Designing a minibinder against a RelE family toxin

The target is a type II toxin-antitoxin system RelE family toxin from Acetobacter.

Target sequence: MNLEKTYTLSFLDISAREFNKLDSQIKLQFLAKLEEILKDPYNAPRLRGGLKNCFKIKLRSAGYRLVYKVNETEIEVLVVAVGKRNNDDIYNTAKKRI

Starting binder sequence: QKISFLEMLDEVGDDIEALEGMSPSEQAKFAKLAKLLKEAEKIEDEEVRKKEESKITAALQRSYIRLLKNYLKSQGYDFDSDDDDDDDDE

Predicted structure:
Amino acid sequence: MNLEKTYTLSFLDISAREFNKLDSQIKLQFLAKLEEILKDPYNAPRLRGGLKNCFKIKLRSAGYRLVYKVNETEIEVLVVAVGKRNNDDIYNTAKKRI
Amino acid sequence: QKISFLEMLDEVGDDIEALEGMSPSEQAKFAKLAKLLKEAEKIEDEEVRKKEESKITAALQRSYIRLLKNYLKSQGYDFDSDDDDDDDDE
Repeated sequence: MNLEKTYTLSFLDISAREFNKLDSQIKLQFLAKLEEILKDPYNAPRLRGGLKNCFKIKLRSAGYRLVYKVNETEIEVLVVAVGKRNNDDIYNTAKKRI
Repeated sequence: QKISFLEMLDEVGDDIEALEGMSPSEQAKFAKLAKLLKEAEKIEDEEVRKKEESKITAALQRSYIRLLKNYLKSQGYDFDSDDDDDDDDE
């Protein structure tokens, strides 16, 4: 466990726009979960298929998901996609971006 | 193109207004980290400079996110836990 190691947080231009469209409450809820993720980004559900080194964050009551990729070389968590669980195949969207 | 979370801070401007009530000790911590980042930018060795900037940037991001989380708790928001083992395997 790397309690002293903290990852930086980055976004793609398109995922930044998706994140910025969220209501402030949803943004803050994601940021709160990301606070814990940045200490240990492997402690989240890992995605498979063409989503190598990718993980997800769910906001169950809000119905949103966020997909991020870990770059261990840069010690970076890169947000790849943000969207509603019900309306999108966010995983196929993320796959096109990576 | 990638954009760091710190570069996005004006895109979370509503949340910055919530942080204006920071205590003097929290403000001093942010000012100290910002000063350290400015000093790190002067490091001549690119590899050393990038490593120092990344470490300080991560500390700034962590401190900012922690303050936002604490502010949300003070406003009565709950943070959901994701214990669902249902795997959206793609």

Every structure and every effect on binding described here is predicted by computation, not measured.

1. What happens with isoleucine in place of Leu72, in the binder's fourth helix? Predicted binding is about the same, and the starting design remains the running best. Leucine rests against the target's Leu28, and so does isoleucine. The two side chains are equal in size and differ in where they branch, so this hydrophobic contact seems to tolerate some variation in shape.

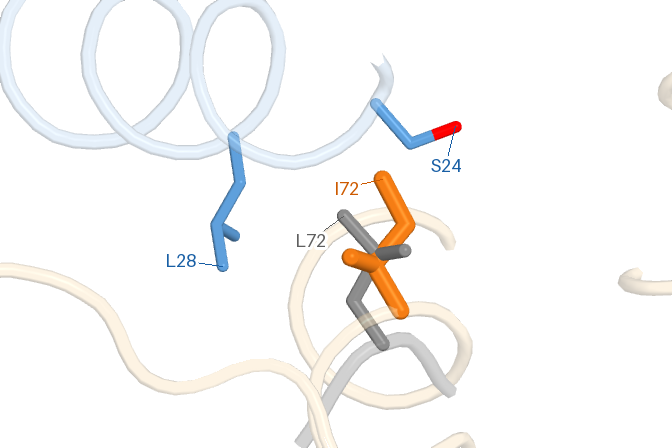
Isoleucine (orange) in place of Leu72 (gray), with the target's Ser24 and Leu28 in blue and the old binder laid onto the new pose. The close-ups each come from a single predicted structure, whose polar contacts are dashed; the text follows the consensus of the predictions, so the two can differ.

2. Does valine in place of Ile3, in the binder's first strand, make a difference? The change is computed to be roughly neutral and is not kept. Either residue forms a backbone-to-backbone hydrogen bond with the target's Phe11 and packs against it, although the binder's Gln61 loses its contact with the target's Thr8. Both side chains are beta-branched and well suited to a strand, which may be why one can stand in for the other.

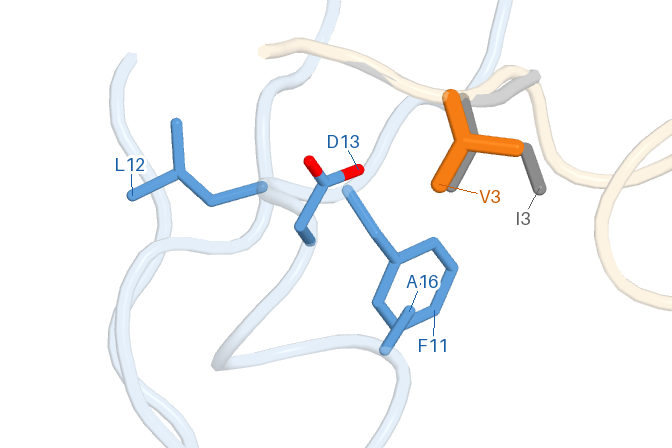
Valine in place of Ile3, with the target's Phe11, Leu12, Asp13 and Ala16.

3. What about proline in place of Phe79, in the loop after the binder's fourth helix? Predicted binding is stronger, and this design becomes the running best. The phenylalanine has no steady partner on the target, whereas proline settles against the target's Leu28. Farther along, the binder's Asp82 now touches the target's Leu59 and hydrogen bonds to the backbone of its Arg60 and Ser61. Proline restricts the backbone, so it plausibly helps position the acidic tail while adding a hydrophobic contact of its own.

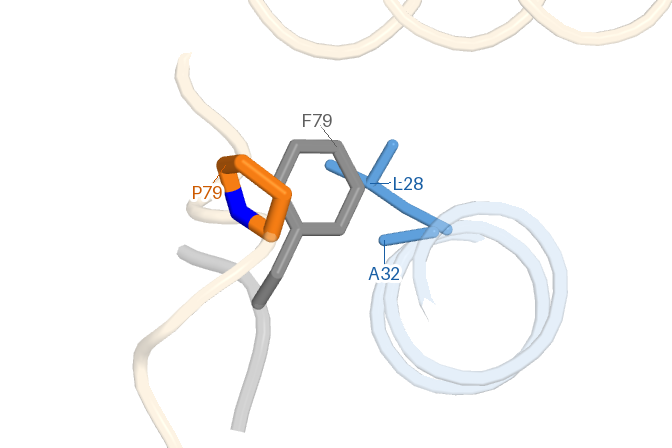
Proline in place of Phe79, with the target's Leu28 and Ala32 and the old binder laid onto the new pose.

4. How does the complex respond to arginine in place of Lys32, in the binder's third helix? Its predicted stability hardly moves, so lysine stays. Neither residue keeps a steady hold on the target, and the positive charge is conserved. A salt bridge appears elsewhere, between the binder's Asp89 and the target's Arg65, without any evident benefit.

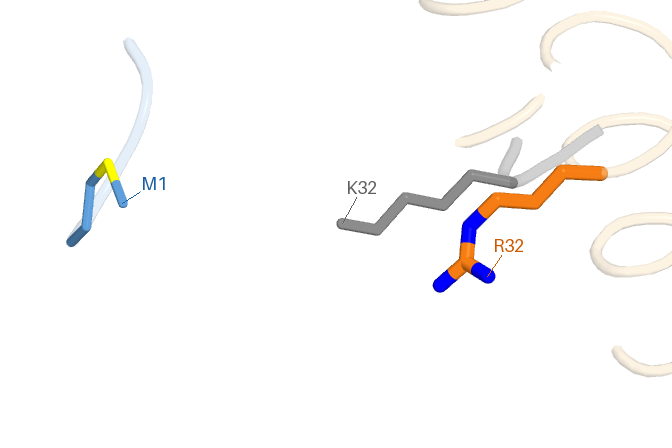
Arginine in place of Lys32, with the target's Met1.

5. What follows from alanine in place of Asp88, in the binder's acidic tail? Predicted binding is essentially unchanged, and the running best stands. The aspartate forms salt bridges with the target's Lys56 and Arg65, while alanine makes no lasting contact. Exposed charges on a flexible tail can be nearly as well satisfied by water, which could explain why these pairings appear dispensable.

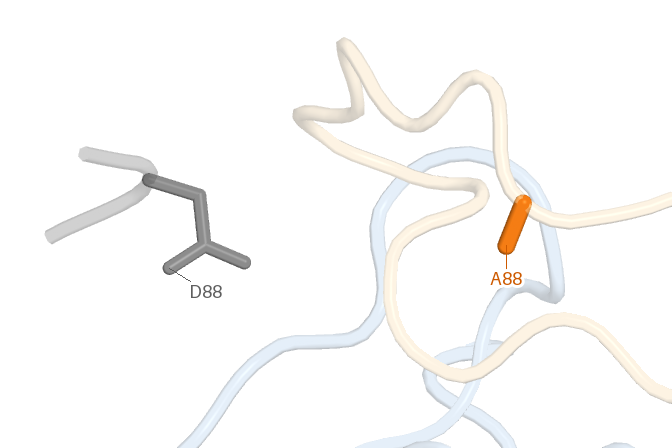
Alanine in place of Asp88, with the old binder laid onto the new pose and no target residue close enough to draw.

6. What does serine in place of Lys2 do in the binder's first strand? It is computed to be neither favorable nor unfavorable, and is left behind. Lysine forms a salt bridge with the target's Glu76 and lies against its Leu78. The short serine only grazes the target's Phe11, Leu12, Asp13 and Leu78. The strand may depend more on its backbone hydrogen bonds than on this side chain.

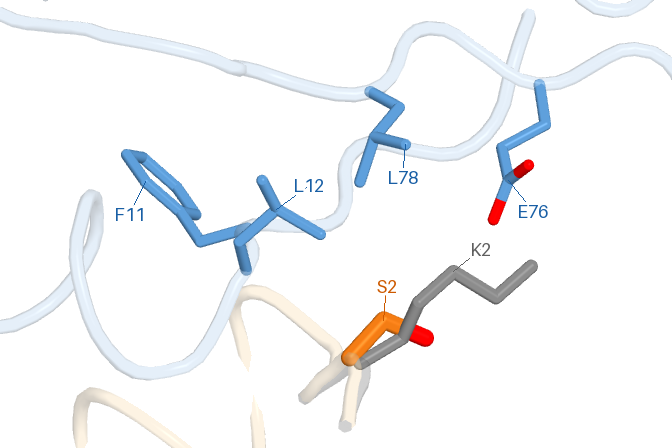
Serine in place of Lys2, with the target's Phe11, Leu12, Glu76 and Leu78.

7. With Pro79 now in the binder, how does valine in place of Ile3 fare? Predicted binding again stays level, and isoleucine is retained. Valine preserves the backbone hydrogen bond with the target's Phe11, though this time it no longer packs against that residue. Elsewhere, the binder's Leu36 meets the target's Met1. The backbone pairing survives in both valine designs, suggesting that it matters more than isoleucine's extra carbon.

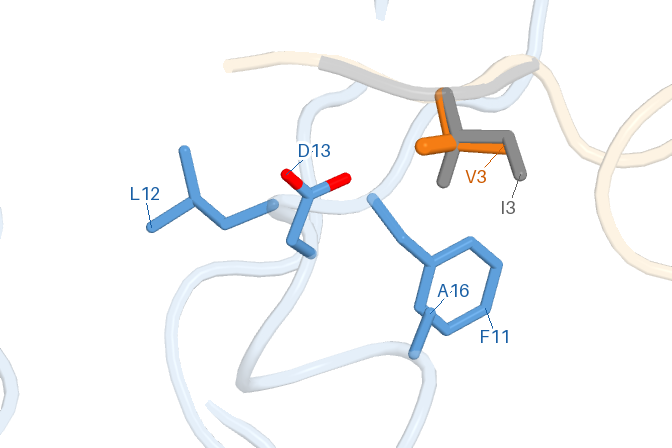
Valine in place of Ile3, with the target's Phe11, Leu12, Asp13 and Ala16.

8. What is the effect of glycine in place of Ala59, in the binder's fourth helix? The change is predicted to destabilize the complex and is dropped. Alanine has no steady contact with the target, and the glycine design cannot be placed on the target with confidence, so contacts offer no explanation. Glycine does tend to weaken helices, and it may unsettle this one, which presents many of the binder's interface residues.

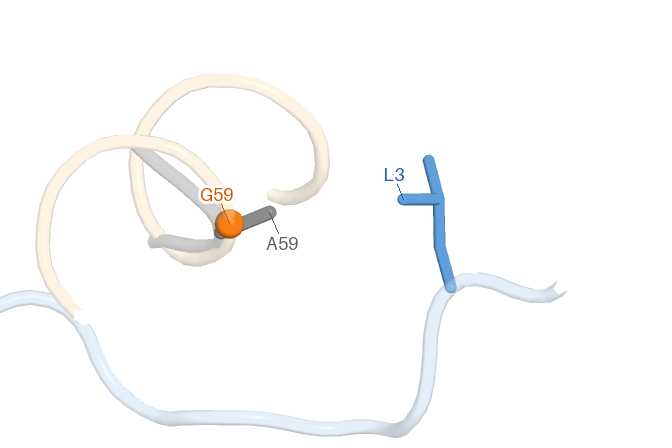
Glycine in place of Ala59, with the target's Leu3 and the variant laid onto the earlier design's pose.

9. And isoleucine in place of Arg62, in the same binder helix? This change is computed to be favorable and joins Pro79 in the running best. Arginine touches the target's Thr6 but holds its positive charge near the target's Lys39. Isoleucine keeps the Thr6 contact and also packs against the target's Glu35 and Leu38, while the binder's Arg66 comes to rest on that same glutamate. The gain probably reflects better nonpolar packing, relief of repulsion at this position, or both.

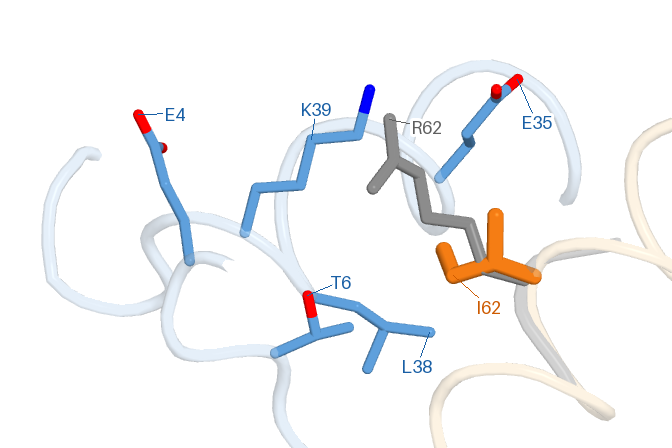
Isoleucine in place of Arg62, with the target's Glu4, Thr6, Glu35, Leu38 and Lys39.

10. What comes of tryptophan in place of Met8, in the binder's first helix? Predicted binding is weaker, so methionine stays. Both residues lie against the target's Phe11, Ala16, Phe19 and Asn20, and tryptophan even adds a hydrogen bond to Asn20. Elsewhere, the binder's Phe5 loses touch with the target's Phe11, and the binder's Asp14 loses its salt bridge to the target's Lys27. Those losses may be symptoms of a poorer fit, with the bulky, rigid ring less able than methionine to adapt to this patch.

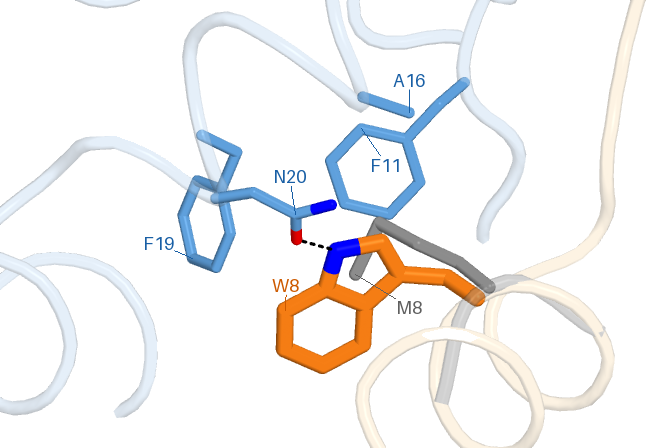
Tryptophan in place of Met8, with the target's Phe11, Ala16, Phe19 and Asn20.

11. Does methionine in place of Leu68, in the binder's fourth helix, alter the picture? The complex is predicted to be about as stable as before, and leucine is kept. Each side chain contacts the target's Leu31, which seems to accept either medium-sized hydrophobic partner. A hydrogen bond from the binder's Asp82 to the target's Ser61 disappears at no apparent cost.

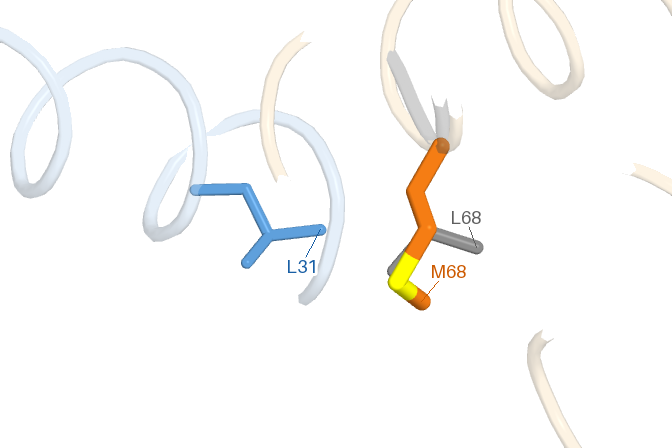
Methionine in place of Leu68, with the target's Leu31.

12. How about phenylalanine in place of Leu72, one turn farther along the binder's helix? The computed effect is negligible, and the running best is unchanged. The ring maintains leucine's contact with the target's Leu28 and also reaches its Ser24. With leucine, isoleucine and phenylalanine all faring alike, this position appears to have room for a larger hydrophobic group without rewarding it.

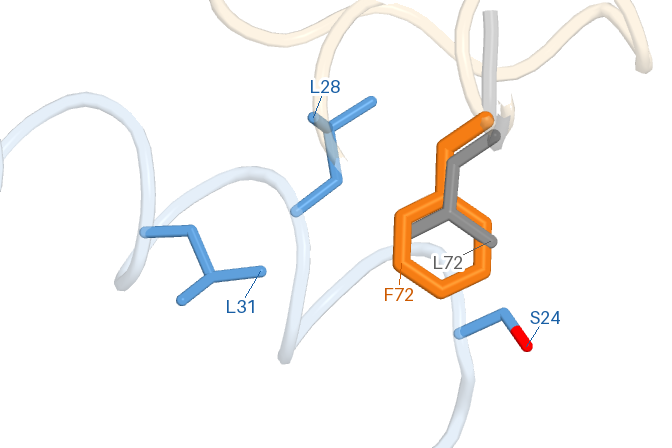
Phenylalanine in place of Leu72, with the target's Ser24, Leu28 and Leu31.

13. What happens with histidine in place of Gln61, also in the binder's fourth helix? The change is predicted to stabilize the complex, and the running best now carries it along with Ile62 and Pro79. Like glutamine, histidine sits against the target's Thr8 and Leu9 and hydrogen bonds to the backbone of Leu9. The binder's Ala58 gains contact with the target's Tyr7, while the binder's Phe5 loses contact with the target's Phe11. These shifts do not clearly explain the gain, though the less flexible histidine might hold the same hydrogen bond at a lower cost in freedom of motion.

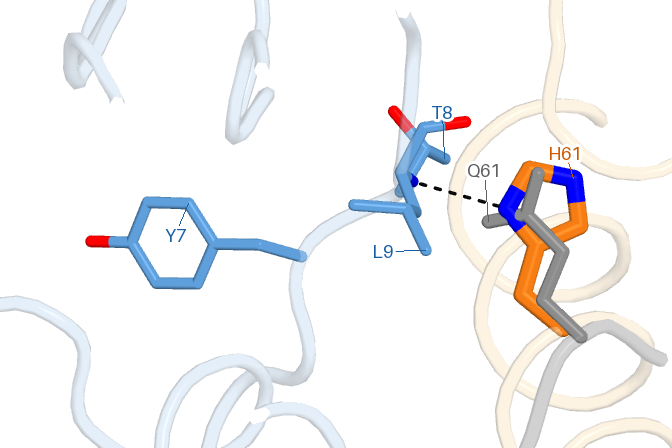
Histidine in place of Gln61, with the target's Tyr7, Thr8 and Leu9.

14. What does proline in place of Ser81 do to the loop leading into the binder's tail? It leaves predicted binding much as it was and is not carried forward. Serine's backbone hydrogen bonds to the target's Gln29, whereas proline packs against that residue. Proline has no backbone amide hydrogen to donate, and the exchange of a polar contact for packing seems to come out even.

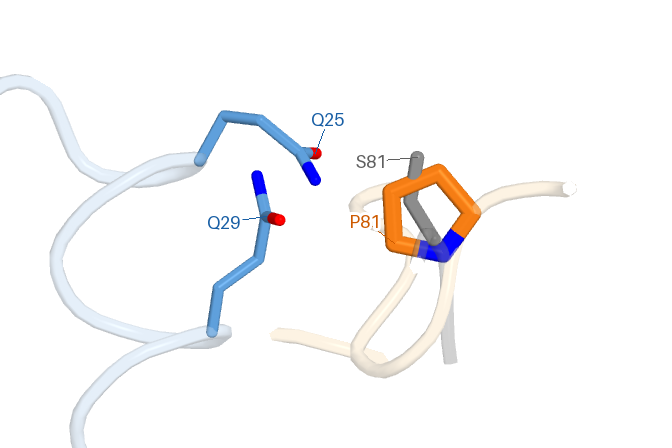
Proline in place of Ser81, with the target's Gln25 and Gln29.

15. Where does glutamate in place of Asp14, in the binder's second helix, lead? The change is computed to be about neutral, so aspartate remains. Aspartate forms a salt bridge with the target's Lys27, but the longer glutamate finds no steady partner. Meanwhile, the binder's Asp83 pairs with the target's Lys33, and the binder's Asp84 gains packing and a salt bridge with the target's Arg60. The gains may offset the loss, or none of these charge pairs may contribute much.

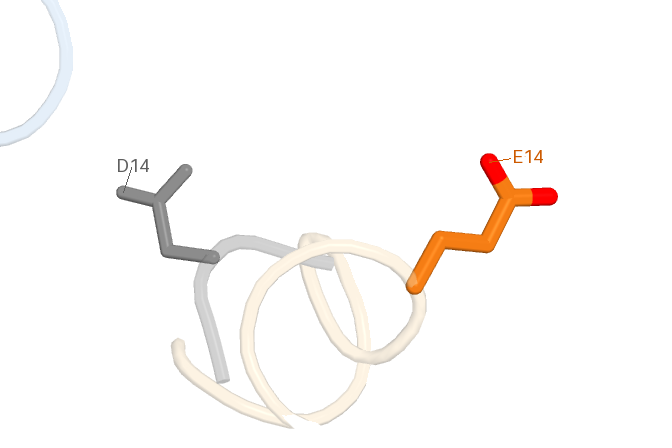
Glutamate in place of Asp14, with the old binder laid onto the new pose and no target residue close enough to draw.

16. How does the binder's first strand take isoleucine in place of Lys2? Predicted binding is neither appreciably stronger nor weaker, and lysine stays. Isoleucine retains the contact with the target's Leu78 but gives up lysine's packing and salt bridge with the target's Glu76. Since serine is tolerated here too, that salt bridge appears to be optional.

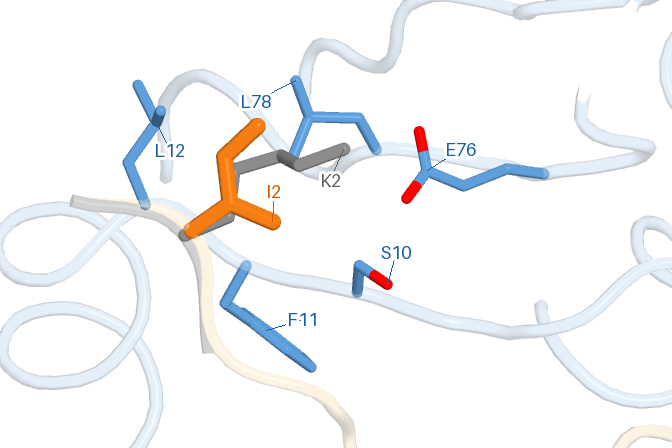
Isoleucine in place of Lys2, with the target's Ser10, Phe11, Leu12, Glu76 and Leu78.

The best design overall is design 13, which has histidine in place of Gln61, isoleucine in place of Arg62 and proline in place of Phe79. Its predicted binding is far stronger than that of the starting design, and its interface is modelled with confidence.

Final binder sequence: QKISFLEMLDEVGDDIEALEGMSPSEQAKFAKLAKLLKEAEKIEDEEVRKKEESKITAALHISYIRLLKNYLKSQGYDPDSDDDDDDDDE

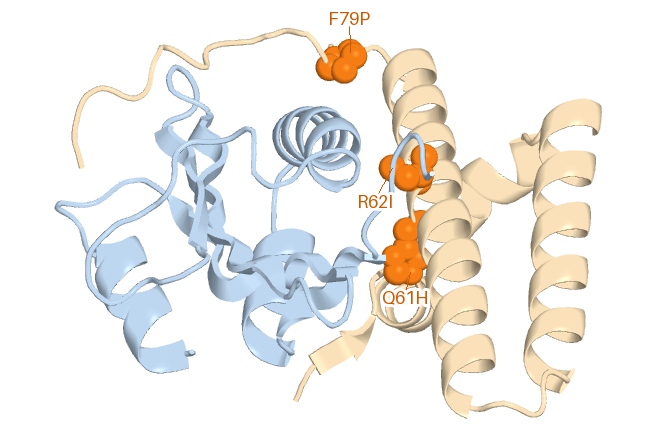
The whole final complex, with the target in pale blue, the binder in pale orange and the side chains that differ from the start as orange spheres.

So what does this target want from a binder? The predictions favor a short strand and adjoining residues whose backbone pairs with the target's, from the binder's Gln1, Ile3 and Phe5 to the target's Asp13, Phe11 and Leu9. Nearby, at binder position 8, they prefer flexible methionine to tryptophan against the target's Phe11, Ala16 and Phe19.

Along the binder's fourth helix, they favor histidine at 61, bonded to the backbone of the target's Leu9, and nonpolar isoleucine at 62, beside the target's Leu38 and Lys39. The binder's Ile65, Leu68 and Leu72 continue this hydrophobic face over the target's Leu31 and Leu28, with some freedom of shape at 68 and 72, and proline at 79 extends it into the loop. The binder's Arg66 and Lys69 pair with the target's Glu35, though no change tests their contribution.

The predictions argue against glycine at binder position 59, a bulky ring at 8 and a positive charge at 62. They are largely indifferent to the salt bridges made from binder positions 2, 14 and 88, and appear to reward well-fitted packing and a steady backbone more than added charge pairs.